# A nanobody against replication factor A protein 3

The binder covers the target's N-terminal stretch and a neighbouring face of strands, where a hydrophobic patch lies among charged side chains. The target is replication factor A protein 3 from Mucoromycotina, possibly just one domain of it, and the binder is a nanobody.

Target sequence: MEKPTPRINSGLRQKYIDKTVRLTGKVVSFTGESALVESSDGGQIIIKTNRDTTWGTSYVELIGRVEKDFTFTEFSSINLGENIDLKLVDKVVEYGQKYPDLFE

Starting nanobody: QVQLQESGGGSVQAGGSLRLSCVASGSTSGIIVTDWYRQAPGKQRELVAGIQSNGTIKYGDFVKGRFTISRDNAKNTVYLQMDSLKPEDTAVYYCAALVRTSSGFYYQYWGHGTQVTVSS

The two are predicted to dock like this:
């Protein structure tokens, strides 16, 4: 059976440990090996980038795995530009939890 | 669409070995990550090992060098070699694949699982 990857925020990490998910956020800092991203709920998440990841915009969508230490291993990323409303994104995350048949 | 079929499970005494196979078919060119998970009765599903398309490998902490994940791209097959098996390894083992479609959506596909039973 196939499902779109679930969209999460920083507070949902415990529920999704070891699972592949989507995370939208604002890049706070980037050192090439790791990054700090502000999630849609305002929580900051350490992202482990381990390839030639290049983020060309302030907002990114990440697809990856939540690790047991609550870091996030990035498998793929999408540049979202400069004009993302993280409060709206967080509503989408909230609706995905309340109505999983519509978003998963 | 991607279909995954696990095989190679069975019963073995503690200390024994098994090799699991996950054969992918369908639109396999979009596979980004292939993972093995396991689930024992009454426990949550946990990651055993994963291999990314770029070759990056991750193992669950409990593996402690006993299992090896590998991939044969010509056969669209990911393997899990399981050595030094313990009764605690008894579980259904599932293959899962993360796929990026041509339209840019990400889906995770799952096999039906293969039972591994390790007796003391």
């Amino acid at each position: 059976m196939e499902k779109p990857t679930p969209r999460i925020n920083s507070g949902l990490r415990q529920k999704y440990i070891d699972k592949t998910v989507r995370l939208t956020g604002k890049v706070v800092s980037f050192t090439g090996e790791s990054a700090l991203v502000e999630s849609s709920d305002g929580g900051q998440i350490i992202i482990k980038t381990n390839r030639d990841t290049t983020w060309g915009t302030s907002y990114v969508e990440l697809i990856g795995r939540v690790e047991k230490d609550f870091t996030f291993t990035e498998f793929s990323s999408i540049n979202l530009g400069e004009n993302i409303d993280l409060k709206l994104v967080d509503k989408v995350v909230e609706y995905g939890q309340k109505y999983p048949d519509l978003f998963e | 669409q991607v279909q995954l079929q696990e095989s190679g499970g069975g019963s073995v005494q503690a200390g024994g070995s098994l090799r699991l196979s996950c054969v992918a078919s369908g639109s396999t060119s979009g596979i980004i990550v292939t993972d093995w998970y396991r689930q024992a009765p009454g426990k949550q599903r946990e990651l055993v090992a994963g291999i990314q398309s770029n070759g990056t490998i991750k193992y669950g902490d409990f593996v402690k060098g006993r299992f090896t994940i590998s991939r044969d791209n010509a056969k669209n097959t990911v393997y899990l070699q399981m050595d030094s098996l313990k009764p605690e390894d008894t579980a259904v083992y599932y293959c899962a694949a993360l796929v990026r479609t041509s339209s840019g959506f990400y889906y995770q596909y799952w096999g039906h699982g293969t039972q591994v039973t390790v007796s003391s």

Numbering is sequential along each chain, with no antibody scheme. All structures and binding changes here come from computation, not measurement. Each trial modifies the best design so far and is compared with it, and only improvements are carried forward.

## 1. K58->Q and Y106->P

In the binder's CDR2, K58 forms a salt bridge with target E67. In CDR3, Y106 packs on target I63 and S76 and hydrogen-bonds to S76 and, backbone to backbone, to T5. Is predicted binding lost with K58->Q and Y106->P?

No, it is gained, and both replacements are kept. Q58 hydrogen-bonds to target R65 and E67, while P106 packs on R22 and I63 and adds backbone bonding to T5. Glutamine can partner either charge, and proline may steady the loop, but their effects cannot be separated.

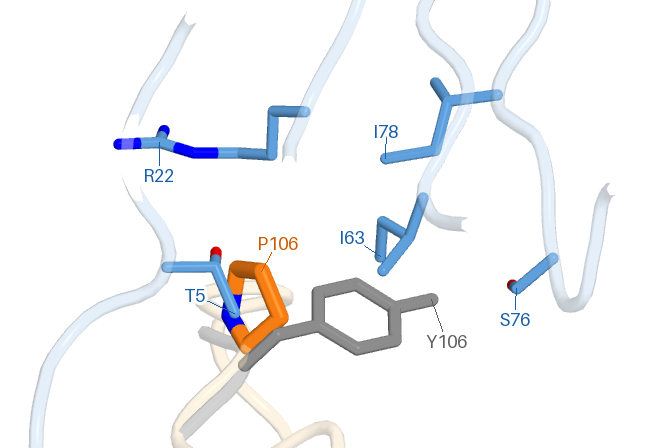
Y106->P beside target T5, R22, I63 and S76, with the old side chain gray, the new one orange and target residues blue. Dashes in these pictures mark polar contacts in a single prediction; the description keeps to bonds found in a majority of the models.

## 2. Q58->R and Y107->L

Binder Q58 bonds to target R65 and E67, and Y107, in CDR3, lies against target E2, K3 and P4. Would the variant with Q58->R and Y107->L be expected to bind less well?

Yes, far less well, and it has no reliable placement. Arginine might repel target R65, or leucine might cover too little of the N-terminal stretch.

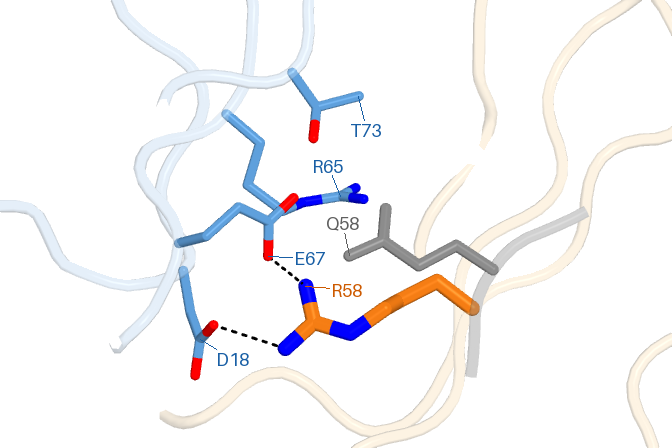
Q58->R near target R65 and E67.

## 3. Q108->E

Binder Q108, in CDR3, pairs its backbone with that of target K3. How does Q108->E compare with the best design so far in predicted affinity?

It falls short. E108 hydrogen-bonds to target T20 in place of the K3 pairing, and binder R100, P106 and Y107 each lose some packing. In this setting, glutamate seems to pull the loop out of position.

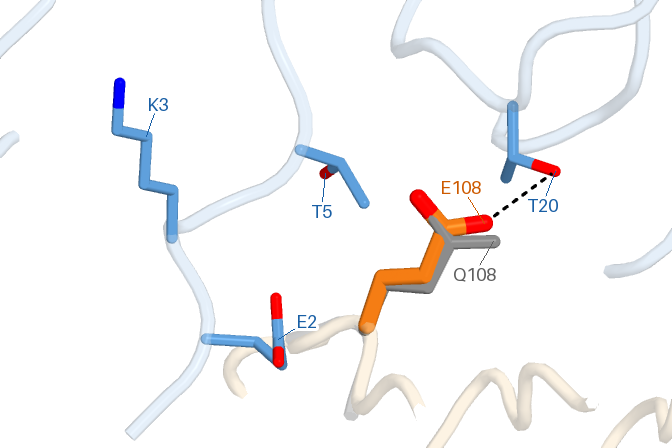
Q108->E near target K3 and T20.

## 4. L98->F and Y109->F

In CDR3, L98 rests on target T20, I63 and F75, while Y109 packs on and hydrogen-bonds to target E2. Are L98->F and Y109->F bad news for predicted binding?

Yes, very bad news, with no trustworthy complex emerging. A ring at 98 may crowd the interface, and F109 lacks tyrosine's hydroxyl. Either could matter.

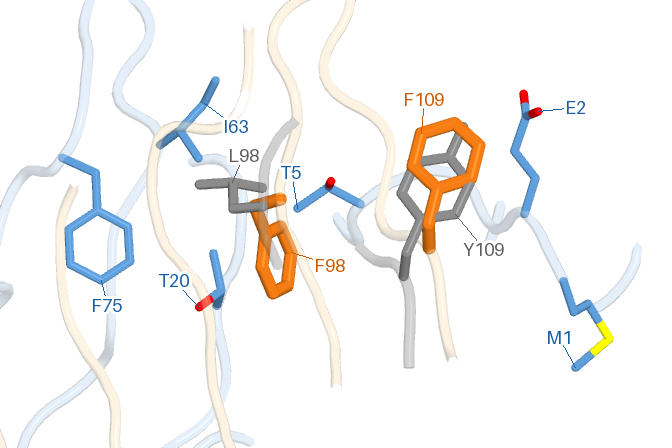
L98->F and Y109->F with target E2, T20, I63 and F75.

## 5. D35->S and Y107->D

Binder D35, in CDR1, forms a salt bridge with target R65, and Y107 covers target E2, K3 and P4. Do D35->S and Y107->D improve the modelled fit?

No, predicted binding worsens sharply, and the binder's position becomes uncertain. Serine cannot make the salt bridge, and aspartate would bring like charge toward target E2, so both are suspects.

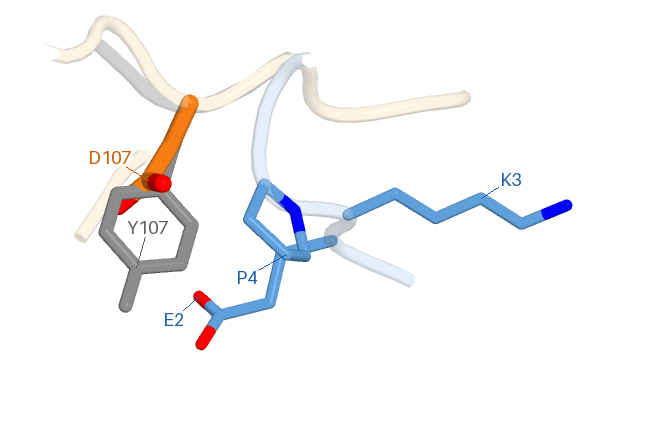
Y107->D, laid onto the earlier design's pose, beside target E2, K3 and P4.

## 6. Q52->I

Binder Q52, in CDR2, hydrogen-bonds to target N50 and packs on F75. Does Q52->I strengthen predicted binding?

No, it becomes much weaker, with no dependable pose. Isoleucine might seem a good neighbour for F75, but it probably cannot stand in for an amide that both packs and hydrogen-bonds.

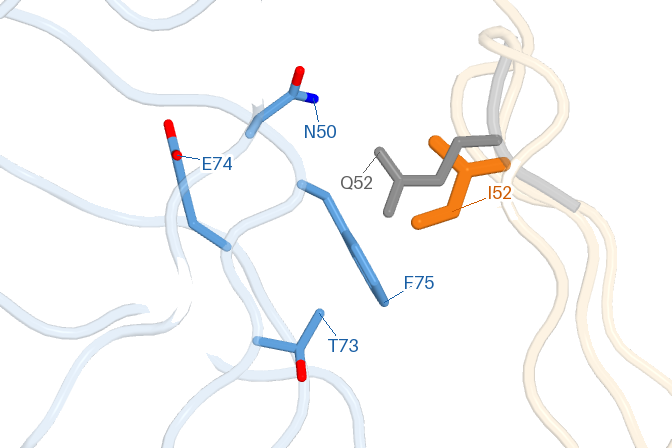
Q52->I near target N50 and F75.

## 7. G55->S and L98->F

Binder G55, in CDR2, only grazes target R51, while L98 sits against target T20, I63 and F75. Is predicted binding lost with G55->S and L98->F?

Yes, it declines steeply, and no convincing complex forms. L98->F also features in trial 4, which points toward crowding at 98, although losing glycine could strain CDR2 as well.

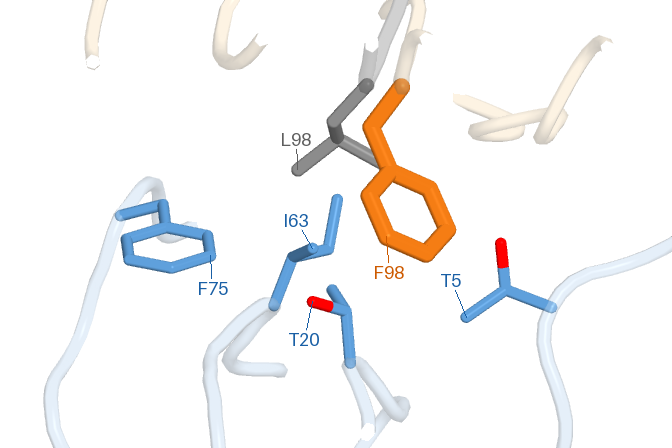
L98->F among target T20, I63 and F75.

## 8. Y107->V

The ring of binder Y107 spans target E2, K3 and P4. Would the Y107->V variant be expected to bind less well?

Yes, less well. Valine reaches only E2, binder P106 loses a backbone bond to target T5, and binder R45 ends up near the like-charged target K3. The broad ring appears to help seat CDR3 along the N-terminal stretch.

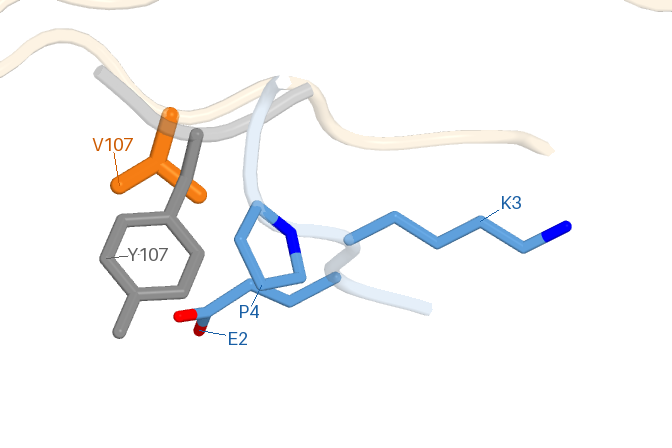
Y107->V beside target E2, K3 and P4.

## 9. D35->L and R100->G

Binder D35 pairs with target R65, and R100, in CDR3, hydrogen-bonds to target S76 and packs on I78. How does the variant with D35->L and R100->G compare in predicted affinity?

It falls far short and cannot be placed with confidence. Leucine offers R65 no countercharge, and glycine has no side chain to reach S76 or I78. Their shares of the loss are unknown.

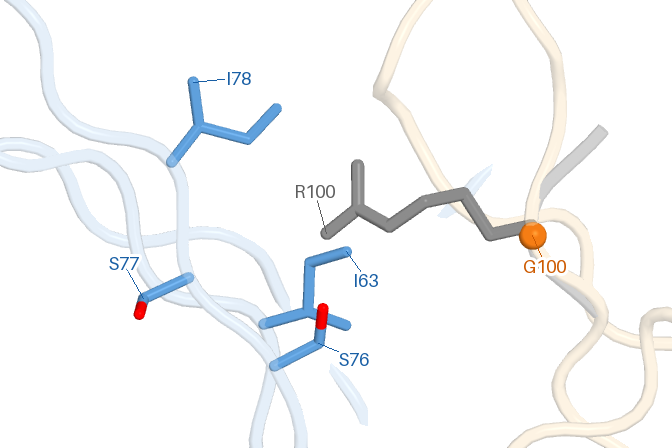
R100->G, laid onto the earlier design's pose, near target S76 and I78.

## 10. R100->S

Binder R100 reaches target S76 and I78. Is R100->S bad news for predicted binding?

Yes, it is. Serine makes no lasting contact with the target. It can hydrogen-bond, but is probably too short to do so here.

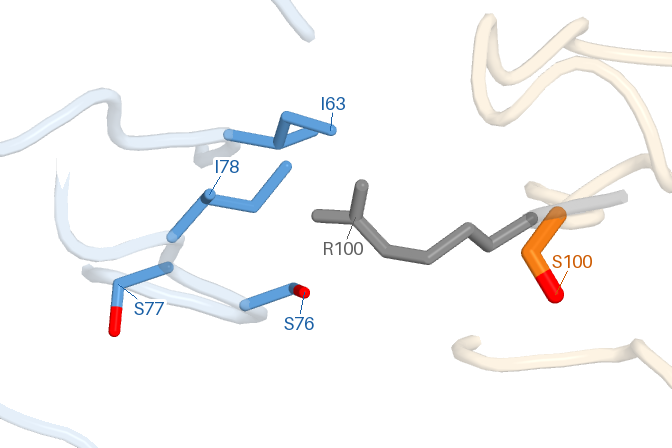
R100->S near target S76 and I78.

## 11. F105->W

Binder F105, in CDR3, packs on target P4 and R22. Does F105->W improve the modelled fit?

No, predicted binding worsens. Tryptophan lies on target E61 and I78 instead, while binder R100 loses I78 and P106 loses R22 and a backbone bond to T5. The larger ring seems to displace its neighbours.

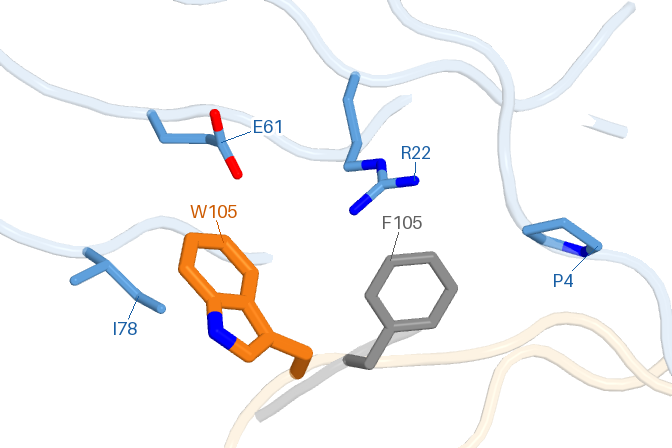
F105->W among target P4, R22, E61 and I78.

## 12. I32->Y and Y107->K

Binder I32, in CDR1, packs on target F75, and Y107 on target E2, K3 and P4. Do I32->Y and Y107->K strengthen predicted binding?

No, it gets weaker. K107 forms a salt bridge with E2 but leaves K3 and P4, Y32 merely brushes target S76, and binder R100 loses its hold on S76 and I78. The new charge pair apparently cannot repay the combined losses.

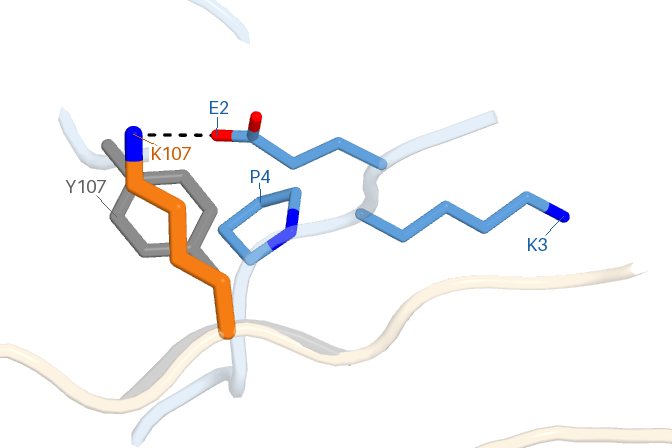
Y107->K beside target E2, K3 and P4.

## 13. N54->S

Binder N54, in CDR2, hydrogen-bonds to target N50 and D52, and meets R51 through packing and a backbone bond. Is predicted binding lost with N54->S?

Yes, it drops heavily, leaving the pose in doubt. Serine is polar too, but likely lacks the amide's reach and its ability to bridge these partners.

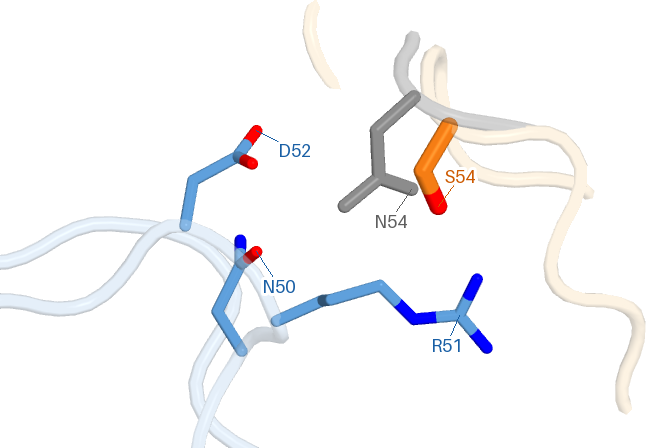
N54->S near target N50, R51 and D52.

## 14. Q52->F

Binder Q52 touches target N50 and F75. Would the Q52->F variant be expected to bind less well?

Yes, far less well, and no credible pose shows the ring stacking on F75. As with isoleucine, the lost hydrogen bond to N50 or an awkward shape may be responsible.

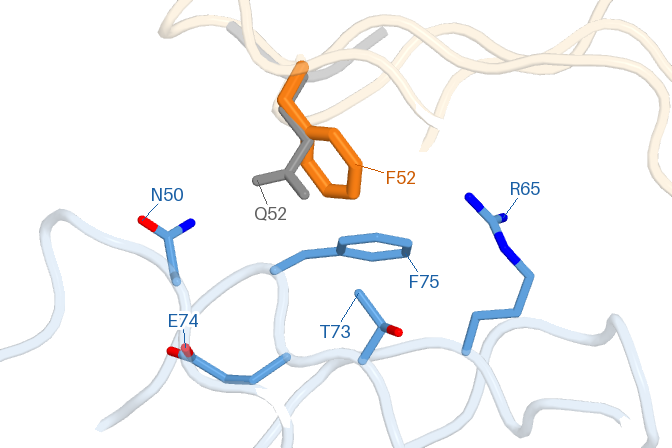
Q52->F, laid onto the earlier design's pose, near target N50 and F75.

## 15. N54->I

Binder N54 engages the target's N50, R51 and D52. How does N54->I compare in predicted affinity?

It falls short. Isoleucine only skims N50, and binder Q52 loses its bond to that residue, again suggesting a role for the amide. The contacts do not explain why serine fares worse still.

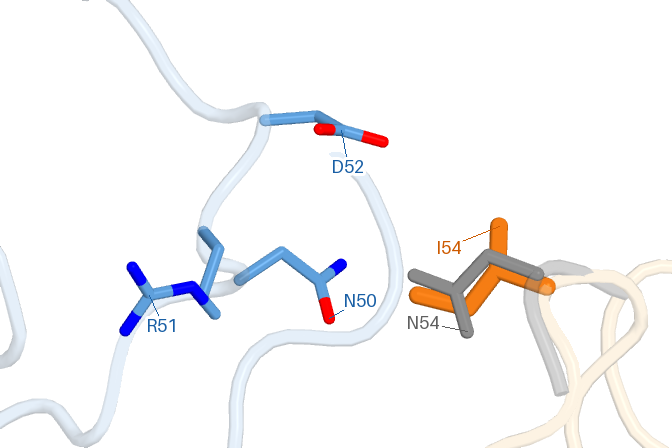
N54->I near target N50, R51 and D52.

## 16. L98->I and P106->Y

Binder L98 contacts target T20, I63 and F75, while P106 bonds through its backbone to target T5 and packs on R22 and I63. Are L98->I and P106->Y bad news for predicted binding?

Yes, very much so, and the binder finds no assured position. Isoleucine branches closer to the backbone and may fit poorly, while restoring tyrosine may loosen the loop. Neither is tested alone.

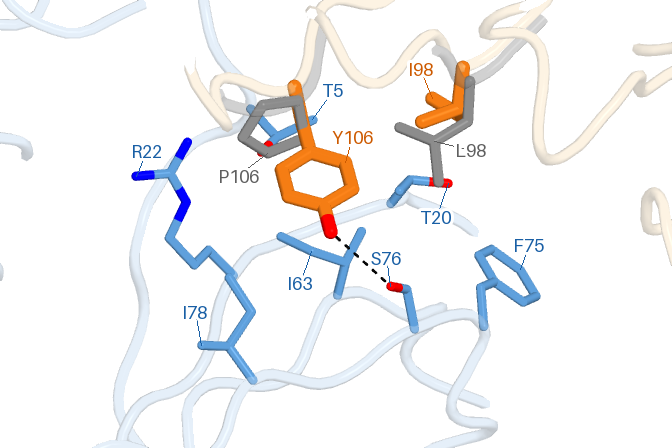
P106->Y and L98->I with target T5, T20, R22, I63 and F75.

## 17. Q108->H and Y109->N

Binder Q108 pairs with the backbone of target K3, and Y109 packs on and bonds to target E2. Do Q108->H and Y109->N improve the modelled fit?

No, predicted binding worsens greatly, with no reliable structure for the complex. The pairing with the N-terminal stretch may be disturbed, but the cause remains open.

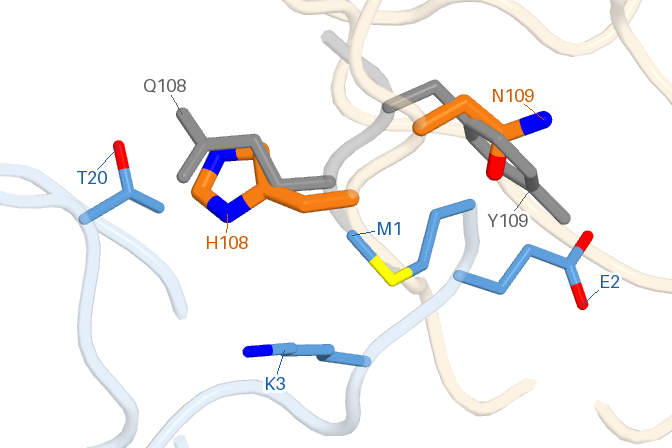
Q108->H and Y109->N beside target E2 and K3.

## 18. L98->N

Binder L98 packs on target T20 and the hydrophobic I63 and F75. Does L98->N strengthen predicted binding?

Yes, greatly, and the replacement is kept. Asparagine gives up I63 and F75, stays on T20 and hydrogen-bonds to target T5. Binder R100 gains a salt bridge with target E61, and I32 gains packing on S76, though a few contacts elsewhere lapse. A compact polar group probably suits the neighbouring threonines better than the hydrophobic residues tried here.

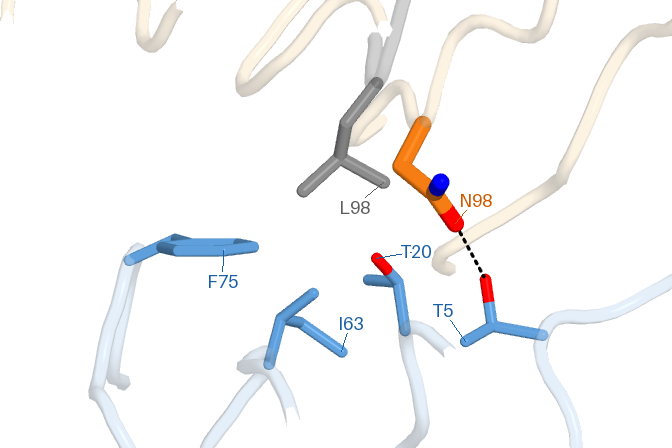
L98->N among target T5, T20, I63 and F75.

## 19. Q108->E and Y109->K

Binder Q108 now packs on target K3 and T5 and bonds to the backbones of K3 and T20, while Y109 packs on target E2. Is predicted binding lost with Q108->E and Y109->K?

No, it is gained, and both are kept. E108 retains the backbone pairing and packing with K3, and K109 lies on target M1 and E2, although binder Y107 leaves K3 and P4. The new charges may complement K3 and E2, but no salt bridge appears. Q108->E alone is unfavorable in trial 3, so its effect may depend on K109, N98 or both.

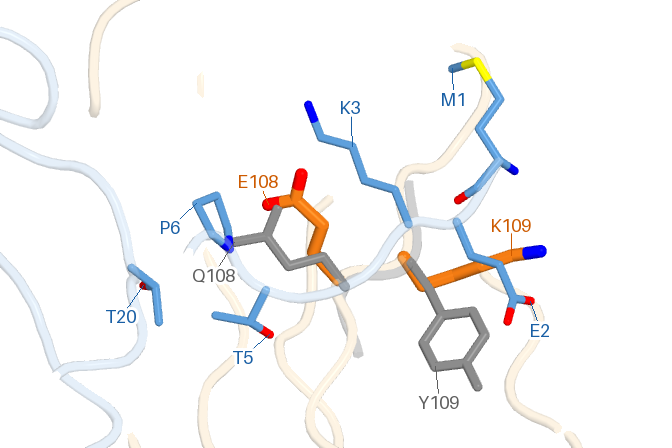
Q108->E and Y109->K beside target M1, E2 and K3.

## What this target wants from a binder

The best design overall carries K58->Q, L98->N, Y106->P, Q108->E and Y109->K. Its modelled interface is confident, and it is predicted to bind far better than the start.

Final nanobody: QVQLQESGGGSVQAGGSLRLSCVASGSTSGIIVTDWYRQAPGKQRELVAGIQSNGTIQYGDFVKGRFTISRDNAKNTVYLQMDSLKPEDTAVYYCAANVRTSSGFPYEKWGHGTQVTVSS

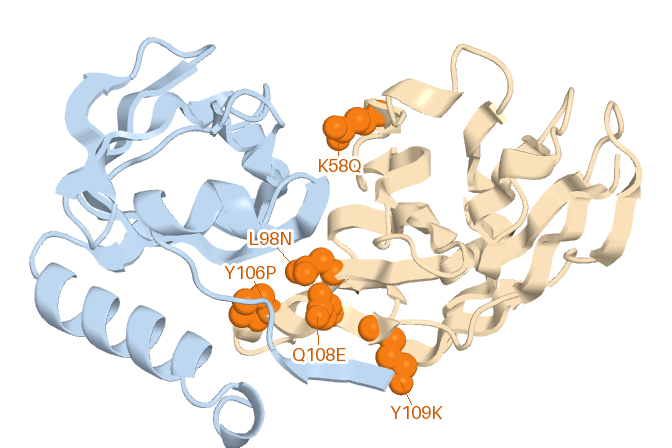
The whole final complex, with the target pale blue, the binder pale orange and side chains that differ from the start as orange spheres.

The predictions favor a CDR3 that runs along the target's N-terminal stretch, with binder P106, E108 and framework W110 pairing backbone to backbone with target T5, K3 and M1. They favor a small amide at 98 for target T5 and T20, and a long arginine at 100 for E61, S76 and I78. Phenylalanine at 105 and tyrosine at 107 outdo the alternatives tried. Support for Q58 with P106, and for E108 with K109, comes only as pairs.

On the strand face, binder I32, V33 and Q52 cover target F75, while D35 and Q58 give R65 acidic and polar partners. The amides at 52 and 54 are preferred wherever tested, although N54 is not among the final design's main contacts.

The predictions discourage hydrophobic replacements for those amides, shortening 54, 100 or 107, and enlarging 105. Removing the charge at 35 or placing phenylalanine or isoleucine at 98 also looks risky, though each is tried only alongside another replacement.